# Side-chain swaps in a minibinder against a spore coat protein

The target is a spore coat protein from Bacillota, possibly a single domain of it.

Target sequence: MAGLTTKELGLIEDNLRQEHLMVQKYNMYANQVKDPEIKNLCQQLRDLHQSHTDILMKHLNEASKMQ

Starting binder sequence: DLDTLDDALKEASGEPNAFARALVKVQMPIAKKEFKIIKKVLKKKKDKLAKKVVKKILKEAIKEYKKVVNNIIKQFGLDEFKEEFEDILDEADQ

The predicted pose of the binder on its target:
Amino acid sequence: MAGLTTKELGLIEDNLRQEHLMVQKYNMYANQVKDPEIKNLCQQLRDLHQSHTDILMKHLNEASKMQ
Amino acid sequence: DLDTLDDALKEASGEPNAFARALVKVQMPIAKKEFKIIKKVLKKKKDKLAKKVVKKILKEAIKEYKKVVNNIIKQFGLDEFKEEFEDILDEADQ
């Protein structure tokens, strides 16, 4: 039951940063756009990236427990 | 989709190159799917301003996935995925 290596943790952290930026960006677009179809698209994309964030956070949290 | 990412990360844990490889193998089809979702909306919009907004969303998505995937490929010497990813990007750009 190995924890993540330093390089694996770095990859997760880099990917988390990117996923968080995409969540923020799509949320901002969803709030600014009037067209309901484009607003829904941005909400879909926001939620998709949030789901990716949740999985990456799960792995990061599990790694910190096994340190 | 989410199960696939979780499964790939579980399988690859403990070996950095295997982990990086698994991440690229999952990120490429995720990117392709995201570009398809955006392009579906782009094809539906007739209004010039609406099309411009959706095109901007697509360009930004391409830029962000380029950063993630190309950096992993470069950092871990995963050139075997470079052509496949470039094909995905070219298809998205049309």

All structures and outcomes described here are model predictions, not experimental results.

## The central helical face

In our computational screen, V54A/V68I is predicted to weaken binding, so the starting design remains the running best. Both positions lie in the binder's third helix. V54 rests against target I38, which the shorter alanine hardly reaches, while either residue at 68 meets target Q18. Lost hydrophobic packing is a plausible cause, though the swaps are not separated.

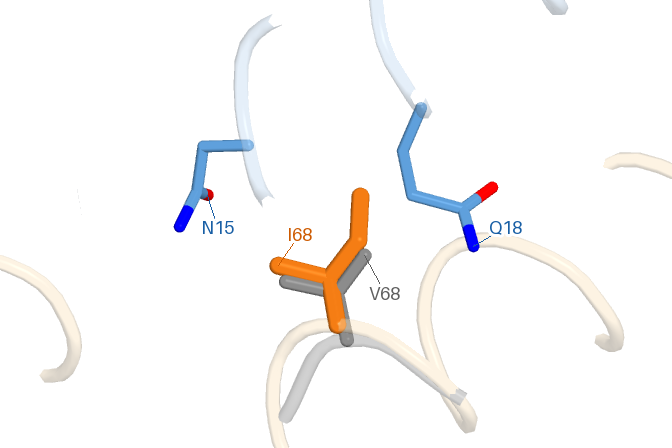
V68I near target N15 and Q18, with the old side chain gray, the new one orange and target residues blue. These views use one predicted model apiece and draw its polar contacts as dashes; the description keeps to bonds found in a majority of the models.

As a result of I30S/V68I, predicted affinity rises, and this variant becomes the running best. In the binder's second helix, I30 lies against target H52, whereas serine only grazes it. I68 keeps the contact with target Q18. Elsewhere, binder Q27 gains a hydrogen bond to target E19, and binder E60 loses its salt bridge to target K25. A small polar residue may let the helix settle better, but neither swap is tested alone.

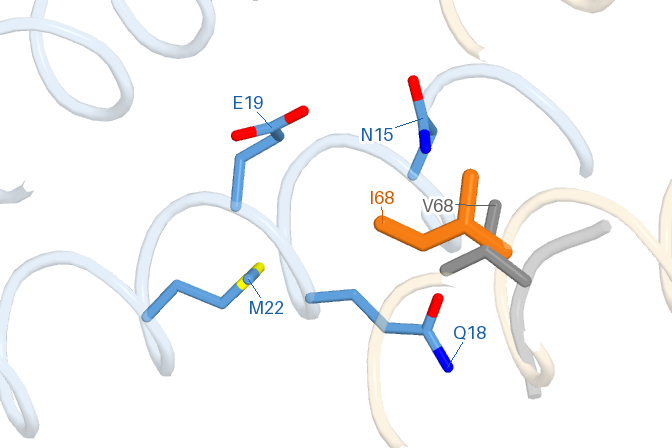
V68I with target N15, Q18, E19 and M22.

The prediction for S30P/I68V/Q75E is that binding is sharply down. P30 contacts target H52 and V68 still meets target Q18, but binder position 75 loses a backbone hydrogen bond with target K7. The bond from binder Q27 to target E19 also disappears. Proline lacks the amide hydrogen that a helix needs and may distort the second helix, although its share of the loss is unknown.

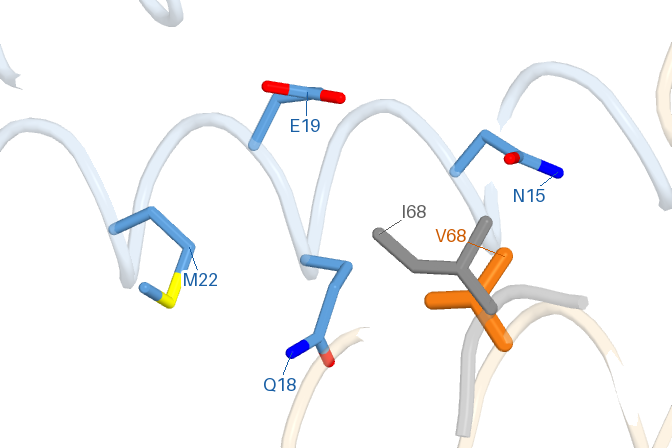
I68V with target N15, Q18, E19 and M22.

We read V26M as a predicted gain for binding, and it is carried forward. Valine at this second-helix position makes no lasting contact, whereas methionine lies against target H52. Its longer, flexible side chain probably spans a gap to the histidine ring that valine cannot.

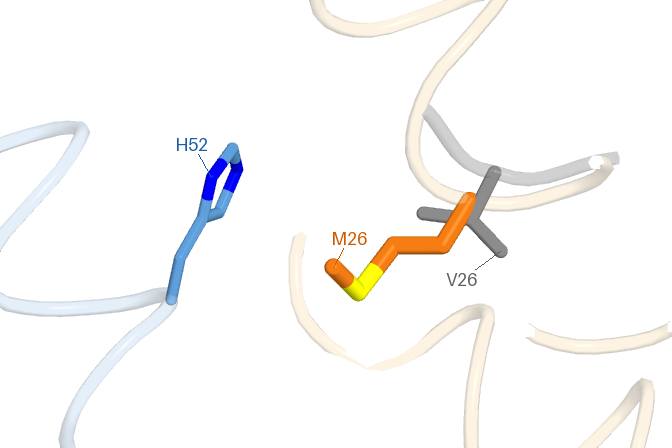
V26M beside target H52.

The A8L/V41Q/A61T variant's modelled grip is looser than that of the running best. Binder position 8, in the first helix, engages the target with neither residue. V41, in the second, touches target E37 and L41, while glutamine retains only L41. T61, in the third, adds a hydrogen bond to target Y26, which alanine only brushes. That extra bond is evidently not enough to make the combination favorable.

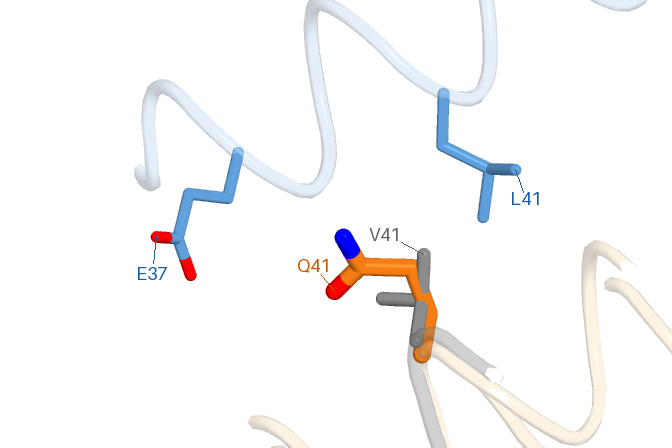
V41Q with target E37 and L41.

In the screen, M26V/S30V is predicted to weaken binding greatly. Both swaps alter how the binder holds target H52: position 26 loses its packing, and position 30 trades the hydrogen bond that serine makes in the running best for a nonpolar contact. The drop exceeds the earlier gain from V26M, suggesting that valine at 30 carries a cost of its own.

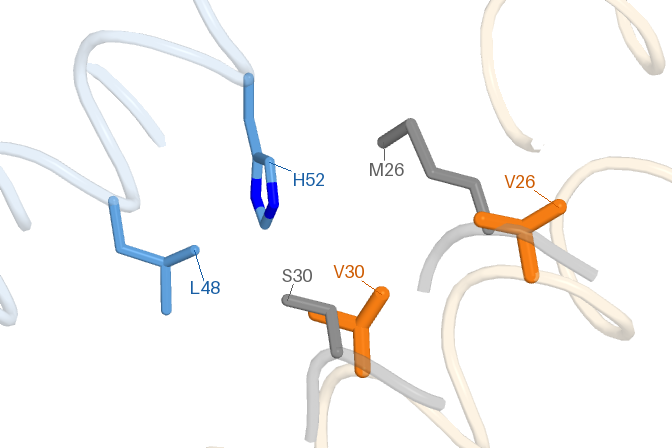
S30V and M26V with target L48 and H52.

## The target's N-terminal region and the edge at Y29

With F19K/A20L, predicted affinity falls. F19, in the binder's second helix, nestles against target M1, E8 and I12; lysine instead meets M1 and L4. L20 takes over target E8 and I12, where alanine only skims target L11, but binder L23 and Q27 lose contacts with target L11 and N15, respectively. The pair may fill this largely nonpolar patch less well than an aromatic ring with a small neighbor.

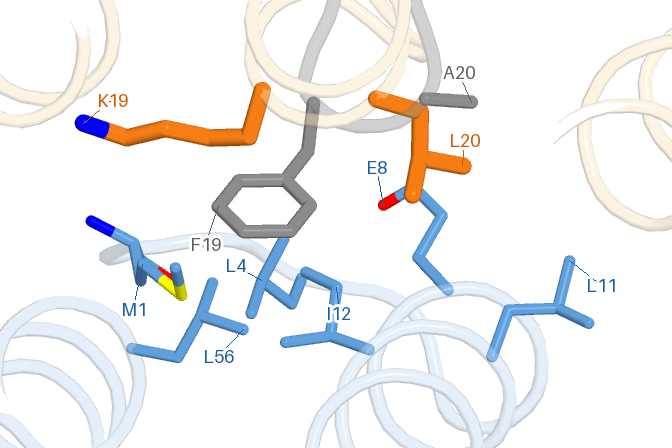
F19K and A20L with target M1, L4, E8, L11, I12 and L56.

The computed call for K56Y is that binding is flat, and the swap is not kept. Tyrosine in the binder's third helix leans on target Y29, which lysine scarcely reaches, but the added aromatic contact brings no evident benefit.

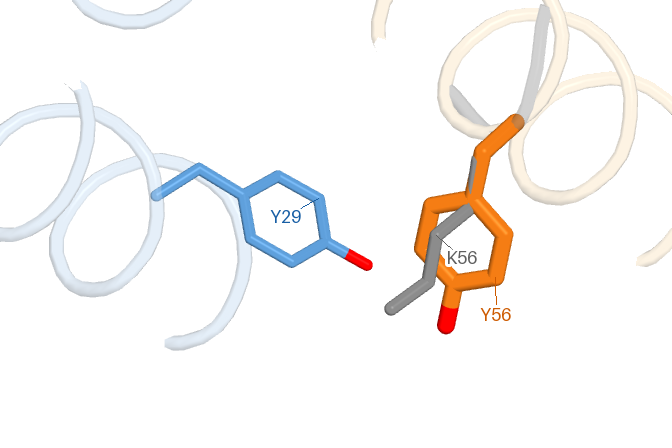
K56Y beside target Y29.

We regard D3S/L9Y/K67R as neutral for predicted binding, so the running best stands. In the binder's first helix, position 9 moves from target H59 to target M1 and L4, with tyrosine hydrogen bonding to the M1 backbone. Binder loop position 3 gives up a faint contact with target I55, and position 67 stays marginal at target Q18. Binder E60 loses its salt bridge, so gains and losses may cancel.

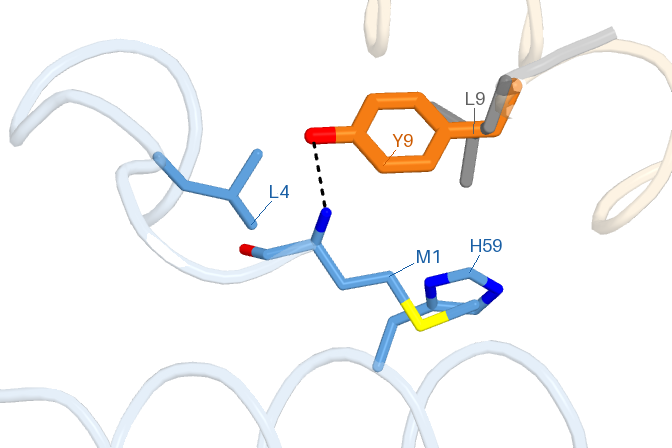
L9Y with target M1, L4 and H59.

## The acidic patch at target D35 and the adjoining helix

The M26H/I37Q/K45A variant's predicted hold on the target is far looser. Binder H26 both touches and hydrogen bonds to target H52, but binder S30 loses its own bond there. In the second helix, Q37 only skirts target Q44, against which isoleucine sits. Alanine at loop position 45 removes salt bridges to target D35 and E37, a likely cost that this variant does not isolate.

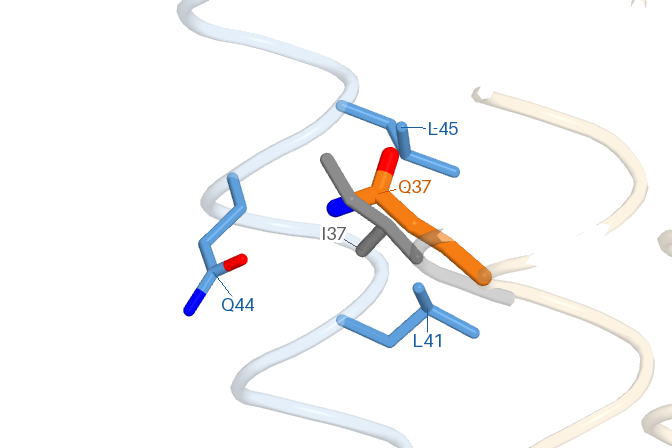
I37Q with target L41, Q44 and L45.

Screened alone, K45N is predicted to weaken binding severely. Asparagine offers a hydrogen bond to target E37 in place of lysine's salt bridges to D35 and E37. Consistent with the variant containing K45A, this acidic patch appears to need a long, positively charged partner; polarity alone does not suffice.

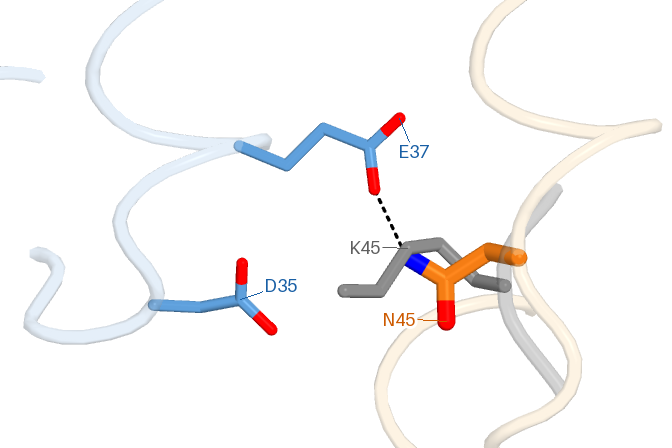
K45N with target D35 and E37.

As a result of D3S/A50W/K67N, computed affinity declines. Tryptophan in the binder's third helix covers target V33, D35 and I38, where alanine makes little contact. S3 again loses touch with target I55, and N67 remains at the fringe of target Q18. The contacts do not clearly explain the decline, though a bulky ring may be poorly suited beside the charged patch.

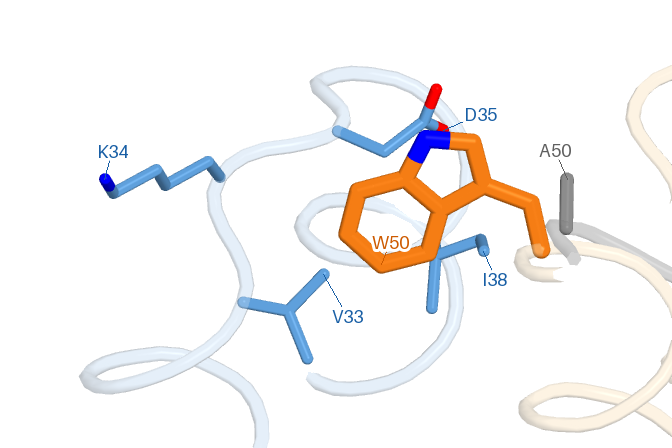
A50W with target V33, K34, D35 and I38.

For M26N, the prediction is that binding is down. Asparagine hardly reaches target H52, and the hydrogen bond from binder S30 to that histidine is lost too. Like valine, asparagine seems too short to supply methionine's packing, and M26 stays in the running best.

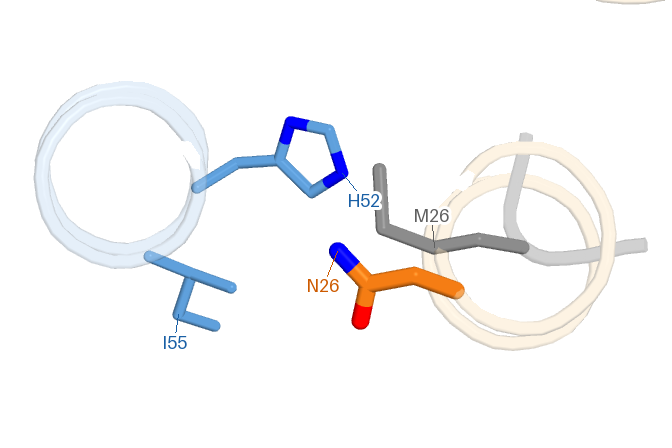
M26N with target H52 and I55.

We read I37Q/A50N/E64D as a gain in predicted binding, and all three swaps enter the running best. Q37 replaces isoleucine's packing on target Q44 with a hydrogen bond and also lies against target L41. N50 hydrogen bonds to target D35 and fits against D35 and I38 more fully than alanine, while binder K45 adds packing with its acidic partners. D64, in the third helix, preserves glutamate's contact with target M22 and salt bridge to target K25. The new polar pairings may explain the gain, but no single swap can be credited.

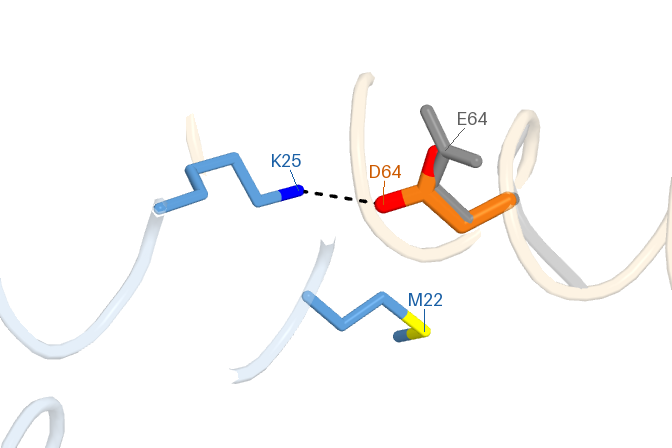
E64D with target M22 and K25.

## Along the binder's third helix

The F76K variant's modelled grip is neither tighter nor looser, and the swap is not retained. Phenylalanine lies across target K7, E8 and L11, whereas lysine finds no stable partner. Binder N71 gains a hydrogen bond to target D14 and binder Q75 comes against target L11, which may compensate.

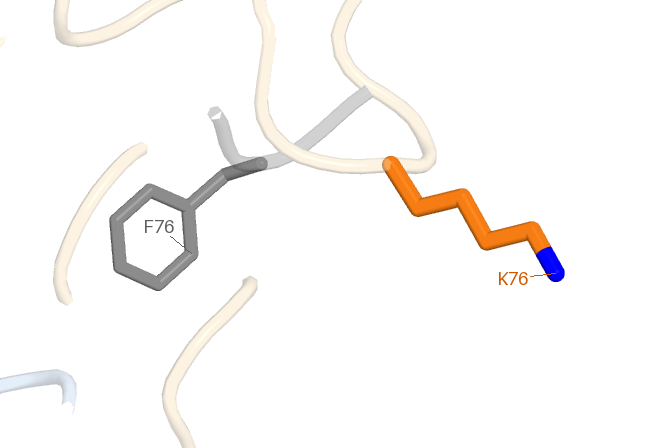
F76K, with the old binder laid onto the new pose and no target residue near enough to draw.

In our screen, V54M/E60F is predicted to leave binding about the same, and the running best is unchanged. Methionine maintains valine's contact with target I38. Phenylalanine forfeits glutamate's salt bridge to target K25 and hydrogen bond to target Y29, suggesting that these bonds are dispensable, unless M54 offsets their loss.

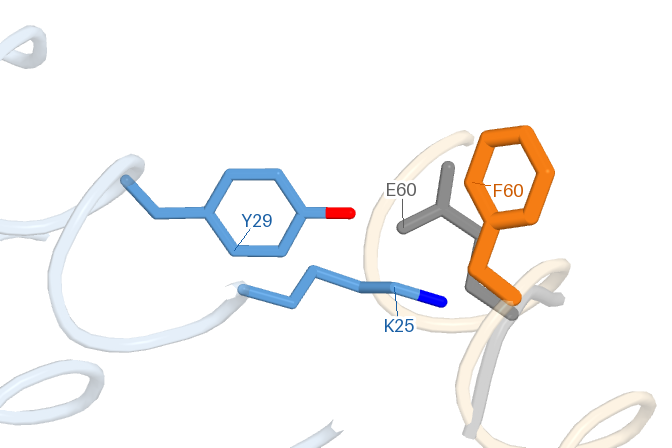
E60F with target K25 and Y29.

## The interface as a whole

The best design carries V26M/I30S/I37Q/A50N/E64D/V68I. It is predicted to bind far better than the starting design, and its interface is modelled with confidence.

Final binder sequence: DLDTLDDALKEASGEPNAFARALVKMQMPSAKKEFKQIKKVLKKKKDKLNKKVVKKILKEAIKDYKKIVNNIIKQFGLDEFKEEFEDILDEADQ

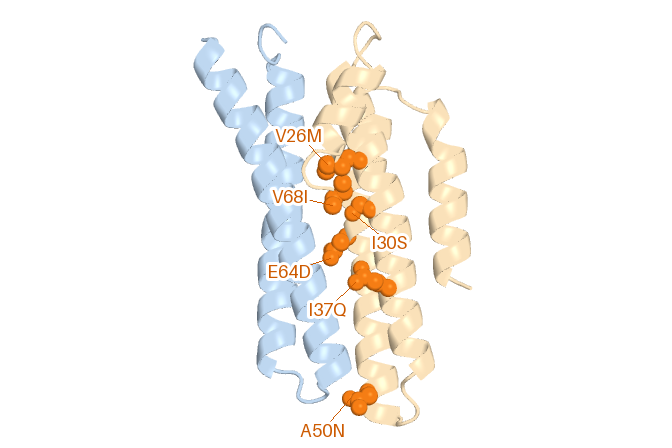
The final complex, with the target pale blue, the binder pale orange and side chains that differ from the start as orange spheres.

The predictions most clearly favor two binder features, each supported by single swaps: a positively charged lysine at 45 facing target D35 and E37, and a long, nonpolar methionine at 26 reaching target H52. Combined swaps also favor modest polar side chains that can hydrogen bond, namely binder S30, Q37 and N50 opposite target H52, Q44 and D35, respectively. They further support keeping hydrophobic residues at binder 19, 41 and 54, against target I12, L41 and I38. Binder Q27 and E34 form central hydrogen bonds but are never varied, while positions 9, 56, 60 and 76 appear tolerant of the swaps tried.

The predictions disfavor removing the charge at binder 45 or shortening the side chain at 26. With less certainty, they also argue against proline or a branched nonpolar residue at 30, lysine at 19 and a bulky aromatic ring at 50.